# Substitutions in a nanobody directed at DinB

The starting design was a 126-residue nanobody modelled against the putative damage-inducible protein DinB from Bacillales, or possibly one domain of it. All structures and binding outcomes here were computed, and none was measured.

Target sequence: MKLSRQDILMHSLEFAFQQEGWNPPLMKALEGLEEGQADWRPEIGASNTIREIATHLLFYKEKLLQSLRGLESPEPTSNDATFAEGGEPIWEQAVARLIQVHQDIQGCLKELQDEELDRPMPHFPIGGQVLTLAMHDSYHTGQIVLLRKLQGSWPSNREFG

Starting nanobody: QVQLVESGGGLVQPGGSLRLSCAASGSNFSEALMGWYRQAPGKQRELVAHIADDGETFYADSVKGRFTISRDNAKNTVYLQMNSLKPEDTAVYYCNEKEADEDEEYGPPGMYKSSWGQGTQVTVSS

The predicted pose of the binder on its target:
């Protein structure tokens, strides 16, 4: 079996977002979470809430989706602003929007020709941006799982698949 | 502050040619991703072509084989040679410059600063 660059990118997006593997995917980390738990803030440090992290993830997913479509999206005022601005006020809708945008990214990726993955972007080509978005999901999923452990909303045992 | 000034637009007959120029100032031009976008009435602004600092190019399918993007780093200028123009190419053409945001050490991928010119009208009509 030969793995194309698209296959590798699709695999990365699947295991970062919805597919259980060695690490919990983002959707597993958000599963069963109530609005008050999403808005819980640790008392010490500069930690974000789970909602703020989700807002930040959604911002960059939407930005990548627009780029994949050959469109432009507004620039953030700062990276920090992406945790506070533009999110859905209703938690269930925030999760639904994350799912929809991620699926739209996967849909766009399925339709790209291999050479389109080399389209220039400021740091690295757009195919590399897709890979890094998947890594970005996994990074913040770790933070979300930690926040759930700290507030007592994460299962003490999980089946690893 | 980055300033981008487009020129070279105008009215041309179908099958004709135009060359757009974009002079940049206040930027690190030689390291920037330069591009041309266009916006027709009632449509979203769309990518036409990019040229990276290493000379790598990308073209929208609708213009492949007809348009050529190039850059002259000594003059801080990017060009769009438009050949075999069609009425569908009628739009305002915008120069774009993207610079990586080096100050975001721990920011997510895709952080960059984007600057735009004022636009130049291209009209393809008999």
């Amino acid at each position: 079996m030969k793995l194309s660059r698209q296959d590798i990118l699709m695999h990365s997006l699947e295991f970062a977002f919805q597919q259980e593997g060695w690490n919990p995917p983002l959707m597993k980390a958000l599963e069963g979470l109530e609005e008050g738990q999403a808005d819980w803030r640790p008392e010490i440090g500069a930690s974000n809430t789970i909602r703020e992290i989700a807002t930040h993830l959604l911002f960059y997913k939407e930005k990548l989706l627009q780029s994949l479509r050959g469109l432009e999206s507004p620039e953030p005022t700062s990276n920090d602003a992406t945790f506070a601005e533009g999110g859905e006020p209703i938690w269930e809708q925030a999760v639904a929007r994350l799912i929809q945008v991620h699926q739209d990214i996967q849909g766009c990726l399925k339709e790209l020709q291999d050479e389109e993955l080399d389209r220039p972007m400021p740091h690295f080509p757009i195919g590399g941006q897709v890979l890094t978005l998947a890594m970005h999901d996994s990074y913040h999923t770790g933070q979300i799982v930690l926040l759930r452990k700290l507030q007592g909303s994460w299962p003490s045992n999980r089946e690893f698949g | 502050q980055v300033q981008l000034v487009e020129s070279g637009g105008g009215l041309v007959q179908p099958g004709g040619s135009l060359r757009l120029s974009c002079a940049a100032s206040g930027s690190n031009f030689s390291e920037a991703l330069m591009g041309w976008y266009r916006q027709a009435p009632g449509k979203q602004r769309e990518l036409v072509a990019h040229i990276a600092d290493d000379g790598e190019t990308f073209y929208a399918d609708s213009v492949k084989g007809r348009f050529t993007i190039s850059r002259d780093n000594a003059k801080n200028t990017v060009y769009l040679q438009m050949n075999s123009l069609k009425p569908e190419d009628t739009a305002v053409y915008y120069c774009n410059e993207k610079e990586a945001d080096e100050d975001e050490e721990y920011g997510p991928p895709g952080m960059y600063k984007s600057s735009w010119g004022q636009g130049t009208q291209v009209t393809v009509s008999s």

Numbering is sequential along each chain rather than following an antibody scheme.

The binder gathered around a target loop spanning Arg119 to Phe124. Its Leu33 lay against target Pro120, Met121 and Pro122, while CDR2 covered Pro120 and Arg119. CDR3 reached from this loop to helical residues including target Tyr60 and Lys63. Framework residues met a second target loop at Gly70, Leu71 and Glu72.

## Phe58Tyr

The Phe58Tyr variant's predicted affinity seemed about the same as that of the starting design, which remained the running best. In CDR2, phenylalanine had rested against target Glu116 and Arg119. Tyrosine kept the Arg119 contact and added a hydrogen bond to it but lost Glu116, apparently an even trade.

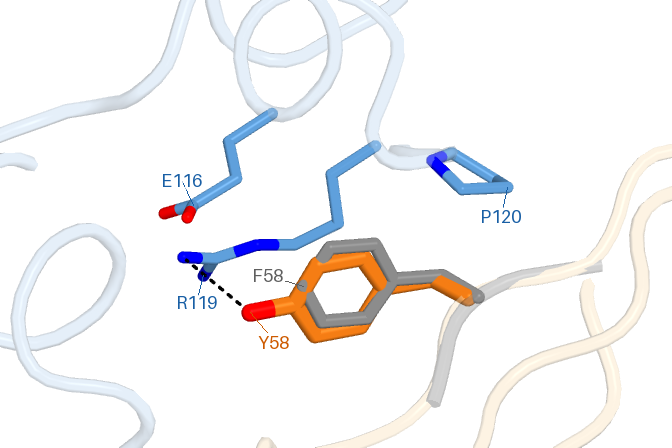
Phe58Tyr near target Glu116, Arg119 and Pro120, with the old side chain gray, the new one orange and target residues blue. The close-ups each come from a single predicted structure, whose polar contacts are dashed; the text follows the consensus of the predictions, so the two can differ.

## Tyr106Ile+Tyr112Phe

The short version for Tyr106Ile+Tyr112Phe was likely worse binding, and the pair was dropped. In CDR3, Tyr106 had only grazed target Asn79, whereas Tyr112 had touched Lys63 and Pro122 and hydrogen-bonded to Lys63. Phenylalanine lacks the hydroxyl for that bond, but the variant could not be placed reliably, and neither substitution could be singled out.

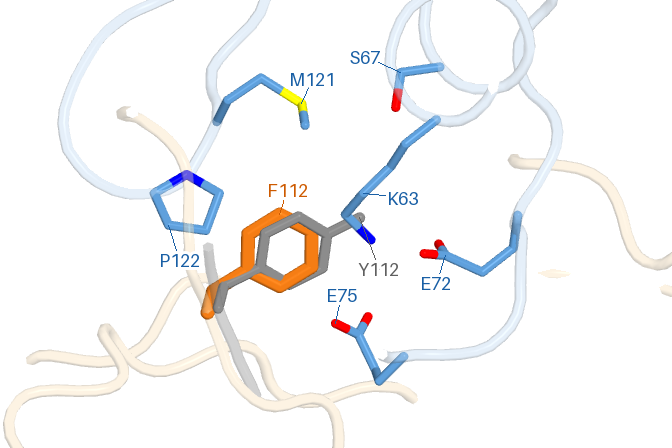
Tyr112Phe with target residues including Lys63, Met121 and Pro122.

## Tyr106His+Tyr112Asn

Model output for Tyr106His+Tyr112Asn indicated greatly impaired binding, so this pair was also discarded. Both CDR3 tyrosines became smaller polar residues, and the binding geometry was again uncertain. Losing the ring between target Lys63 and Pro122 plausibly hurt, although position 106 could have contributed.

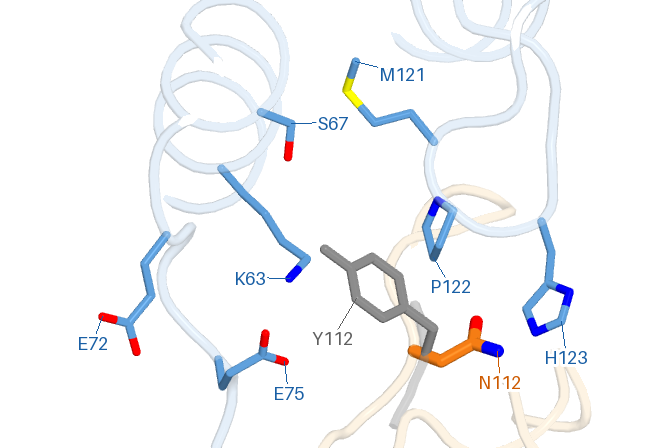
Tyr112Asn with target residues including Lys63, Pro122 and His123.

## Glu56Lys+Phe58Tyr

The binder with Glu56Lys+Phe58Tyr was predicted to roughly match the running best and was not kept. In CDR2, Glu56 had leaned on target Pro120, which lysine only brushed. Tyr58 contacted Arg119 and Pro120, this time without a hydrogen bond. Since Phe58Tyr alone had been neutral, the charge at position 56 seemed to matter little.

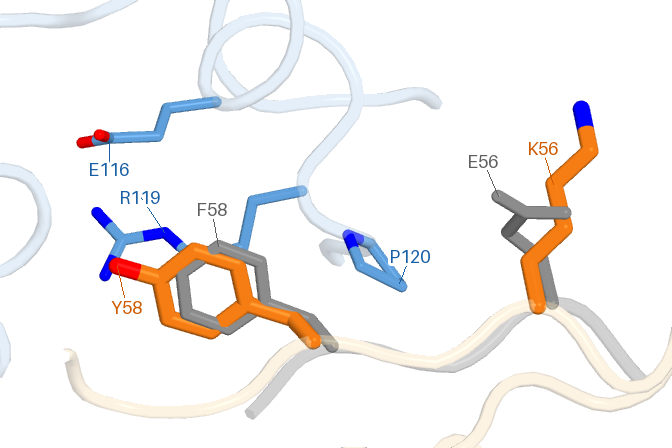
Glu56Lys+Phe58Tyr beside target Glu116, Arg119 and Pro120.

## Phe58Tyr+Tyr112Trp

After Phe58Tyr+Tyr112Trp, the modelled binder held the target more tightly, and it became the running best. Tyr58 hydrogen-bonded to target Arg119 and touched Pro120. Trp112 gave up tyrosine's hydrogen bond to Lys63 but kept contact with Lys63 and Pro122 and reached Met121 as well.

Given the neutral result for Phe58Tyr alone, tryptophan probably supplied the gain. Its broader ring suits the nonpolar surfaces of methionine, proline and the lysine stem.

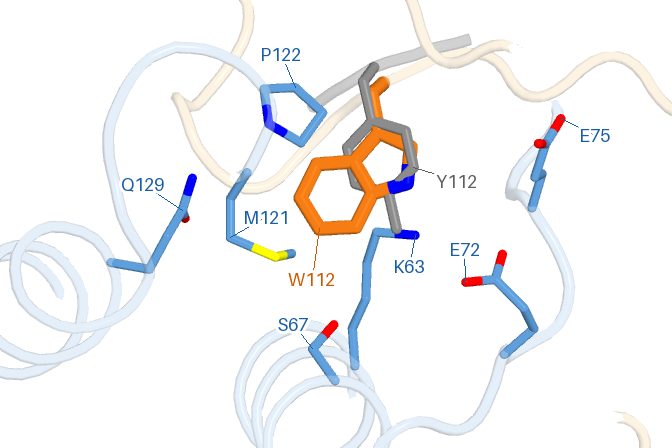
Tyr112Trp with target residues including Lys63, Met121 and Pro122.

## Glu56Ser+Gly107Ser

With Glu56Ser+Gly107Ser, predicted binding improved, and both substitutions were carried forward. Position 56 skimmed target Pro120 before and after. In CDR3, Gly107 had lacked a consistent partner, while serine lightly touched target His123.

The backbone of binder Pro108 gained a hydrogen bond to His123, although binder Ala100, Pro108 and Pro109 lost contact with target His123, Tyr60 and Thr132, respectively. Serine, being less flexible than glycine, may have helped settle CDR3, but the two substitutions were never separated.

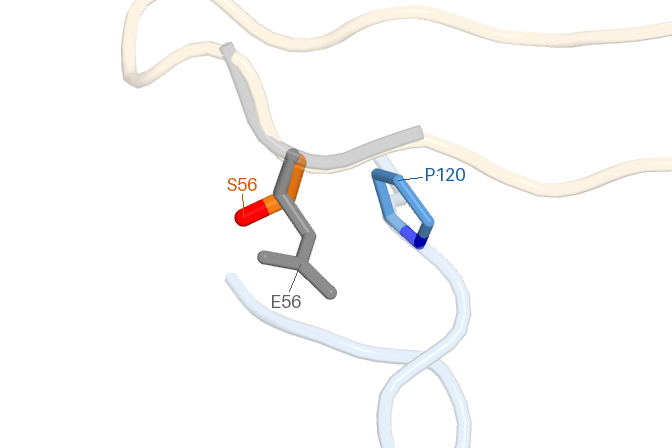
Glu56Ser beside target Pro120.

## Ser107Tyr+Pro108Val

The Ser107Tyr+Pro108Val variant's computed affinity was lower than that of the running best, which stood. Tyr107 made fuller contact with target His123 and reached Phe124. Val108 kept proline's contact with Asn79 and added Tyr60, but lost the backbone hydrogen bond to His123. Binder Pro109 regained target Thr132, while Met111 left Ser78. The added surface may not have compensated for losing that bond and proline's rigidity.

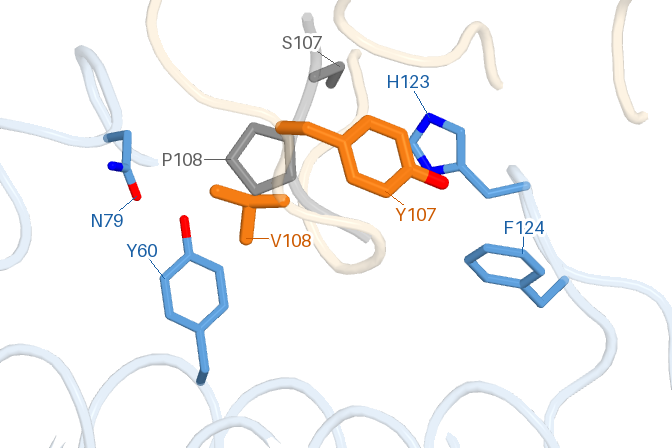
Ser107Tyr+Pro108Val among target Tyr60, Asn79, His123 and Phe124.

## Ser107Thr+Gly110Ser

In short, Ser107Thr+Gly110Ser likely bound much worse, and it was set aside. Thr107 lost serine's light touch on target His123, while Ser110, like glycine, only skirted Tyr60, Lys63 and Gln129. Binder Pro109 regained target Thr132, but Pro108 lost its hydrogen bond to His123 and Tyr37 lost its packing against Glu72. These shifts hardly explained so large a drop, though either substitution might have strained the CDR3 backbone.

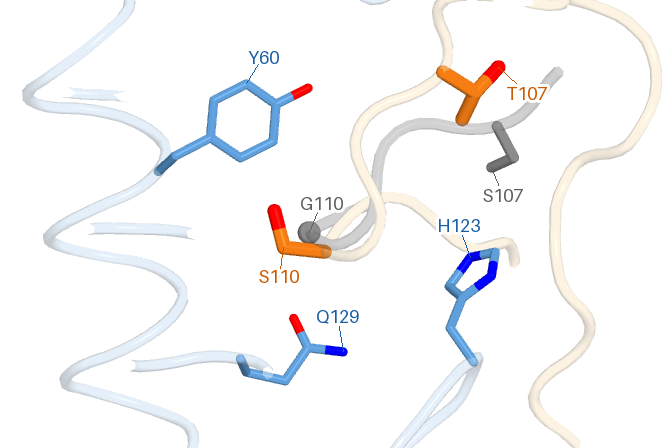
Ser107Thr+Gly110Ser near target Tyr60, His123 and Gln129.

## Lys98Phe

The model gave improved binding for Lys98Phe, making it the running best. In CDR3, lysine had formed a salt bridge with target Glu72 and touched Pro122. Phenylalanine kept only Pro122, whose ring is a good partner for an aromatic face.

The framework contacts also shifted. Binder Tyr37 released Glu72, while Arg45 settled against it with a hydrogen bond between their backbones. Binder Gln44 gained a hydrogen bond to target Gln66, and Tyr58 left Pro120. The salt bridge appeared dispensable, perhaps because Glu72 found another partner.

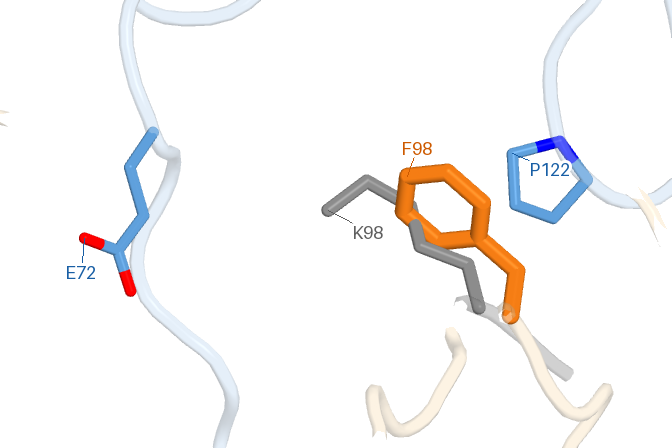
Lys98Phe with target Glu72 and Pro122.

## Ser114Asp

The binder with Ser114Asp was predicted to fall far short of the running best and was dropped. This CDR3 serine had hydrogen-bonded to target Glu75 through both backbone and side chain. No dependable arrangement emerged with aspartate, which presumably replaced a hydrogen-bond donor with a negative charge that repelled the glutamate.

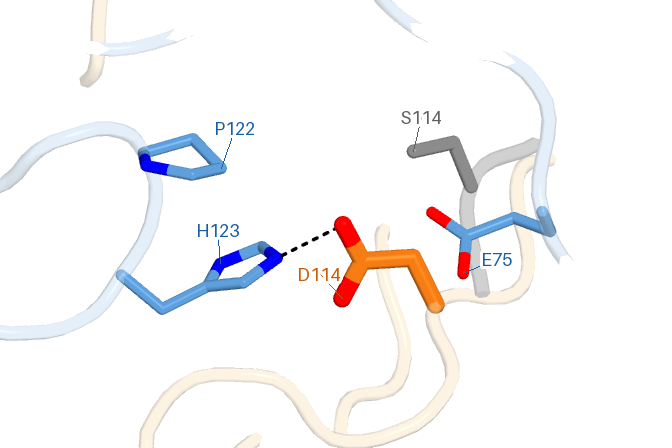
Ser114Asp with target Glu75, Pro122 and His123.

## Trp112Val

After Trp112Val, the binder was expected to grip more loosely than the running best, so tryptophan stayed. Valine touched target Pro122 and His123 but no longer reached Lys63 or Met121. Binder Pro108 and Met111 also lost target Tyr60 and Asn79, respectively. A small hydrophobic side chain seemed unable to span the gap between helix and loop.

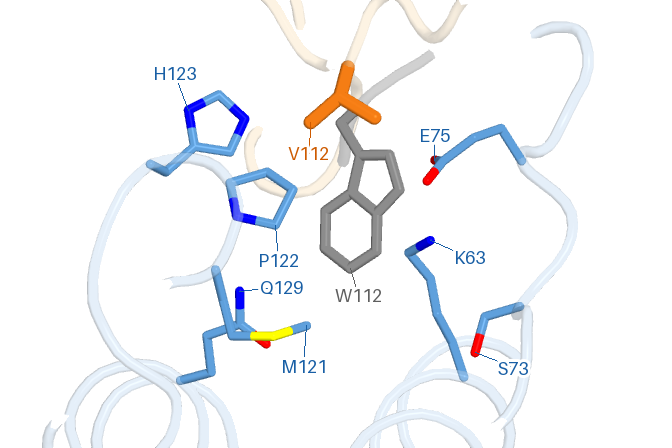
Trp112Val with target residues including Lys63, Met121, Pro122 and His123.

## Phe98Glu

With Phe98Glu, computed binding weakened, and phenylalanine was retained. Glutamate made only glancing contact with target Pro122. Binder Tyr58 recovered target Pro120, but Ser114 lost its side-chain hydrogen bond to Glu75. A carboxylate was probably a poor cover for proline, especially with the acidic Glu72 nearby.

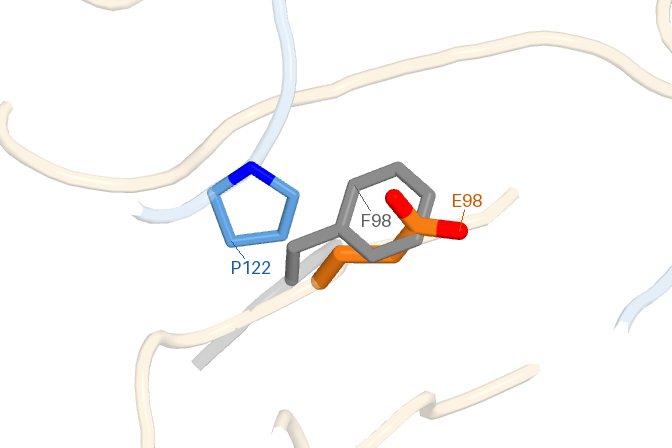
Phe98Glu beside target Pro122.

## Phe98His

The Phe98His variant's predicted affinity also appeared lower than that of the running best, and it was not adopted. Histidine preserved the contact with target Pro122, and the backbone of binder Pro109 gained a hydrogen bond to Gln129. The contacts therefore did not explain the decline. Together with lysine and glutamate, however, histidine suggested that this position preferred a nonpolar side chain.

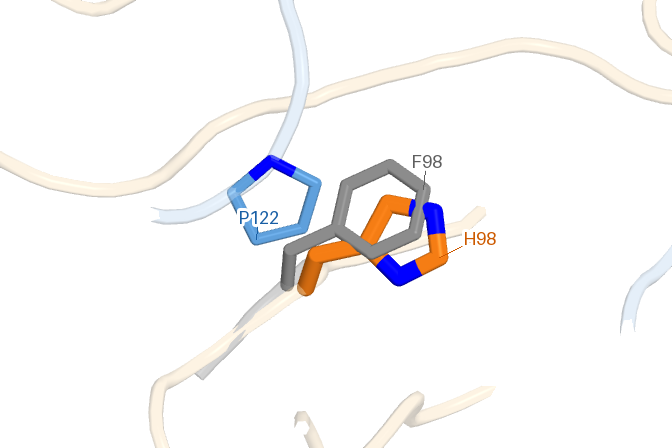
Phe98His beside target Pro122.

## Leu33Ala+Tyr58Asn

The brief verdict on Leu33Ala+Tyr58Asn was likely far worse binding, and neither substitution was kept. Leu33 in CDR1 had covered target Pro120, Met121 and Pro122, while Tyr58 had lain along Arg119 and hydrogen-bonded to it. Shrinking both left the binder's placement uncertain. It plausibly removed too much surface facing this loop, though each substitution's share was unknown.

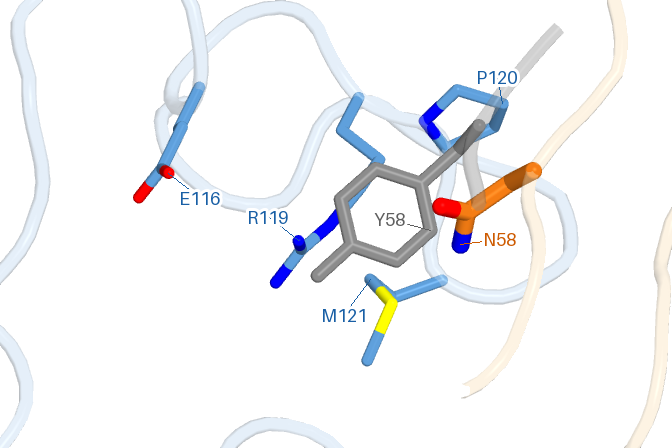
Tyr58Asn with target Glu116, Arg119, Pro120 and Met121.

## Leu33Phe

Model output for Leu33Phe showed severely impaired binding, so leucine remained. Phenylalanine still touched target Pro120 and Pro122 but exchanged Met121 for His123. Binder Ala52 lost target Pro120, and Met111 lost Pro76 and Ser78. The bulkier, stiffer ring may have pushed neighbouring parts of the binder out of position.

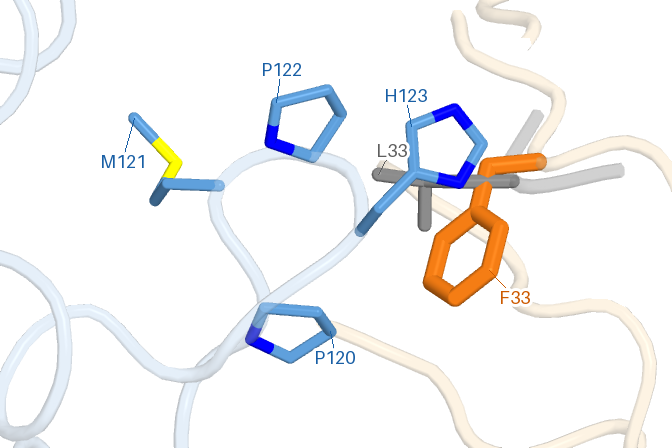
Leu33Phe against target Pro120, Met121, Pro122 and His123.

## His50Ile

The binder with His50Ile roughly equalled the running best in predicted binding and did not replace it. In CDR2, histidine's hydrogen bond to the backbone of target Pro120 gave way to nonpolar contact with Arg119 and Pro120. Binder Trp112 gained a backbone hydrogen bond to target Lys63, and Lys113 met Glu75. Meanwhile, Met111 and Ser114 each lost a hydrogen bond, to His123 and Glu75 respectively, and Pro108 left Tyr60. Gains and losses apparently balanced.

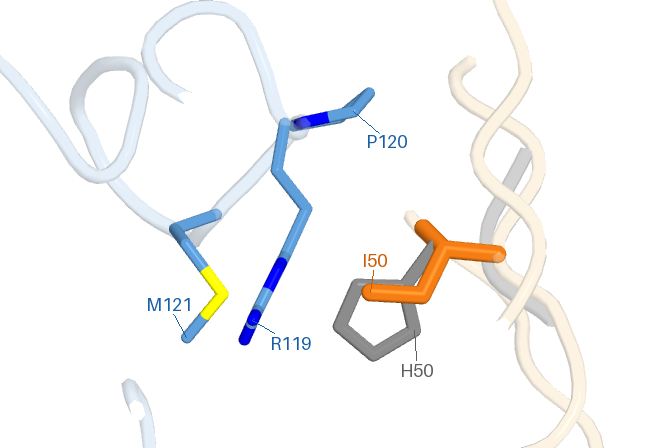
His50Ile near target Arg119, Pro120 and Met121.

## The resulting design

The overall best carried Glu56Ser+Phe58Tyr+Lys98Phe+Gly107Ser+Tyr112Trp. It had a confidently modelled interface and was predicted to bind far better than the starting design.

Final nanobody: QVQLVESGGGLVQPGGSLRLSCAASGSNFSEALMGWYRQAPGKQRELVAHIADDGSTYYADSVKGRFTISRDNAKNTVYLQMNSLKPEDTAVYYCNEFEADEDEEYSPPGMWKSSWGQGTQVTVSS

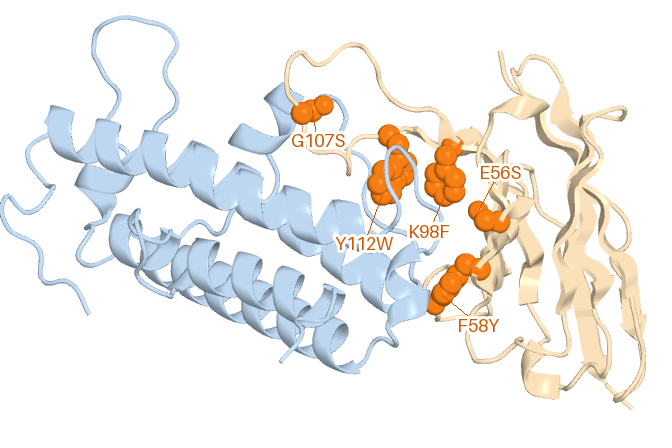
The whole final complex, with the target pale blue, the binder pale orange and side chains that differ from the start as orange spheres.

## What the predictions favor against DinB

The predictions favored well-fitted nonpolar cover over target Pro120, Met121 and Pro122. That meant leucine at binder position 33, phenylalanine at 98 and tryptophan at 112, where a large ring also reached target Lys63. Position 114 suited serine, a small hydrogen-bond donor facing target Glu75. The binder's framework residues Gln44, Arg45 and Leu47 anchored the target's Gln66 to Glu72 stretch, though they were never varied.

There was latitude for phenylalanine or tyrosine at 58, histidine or isoleucine at 50, and apparently either charge at 56. In CDR3, the predictions preferred keeping Ser107, Pro108 and Gly110, on evidence from paired substitutions only. They argued against a bulky ring at 33, polar or charged residues at 98, a small side chain at 112 and a negative charge at 114.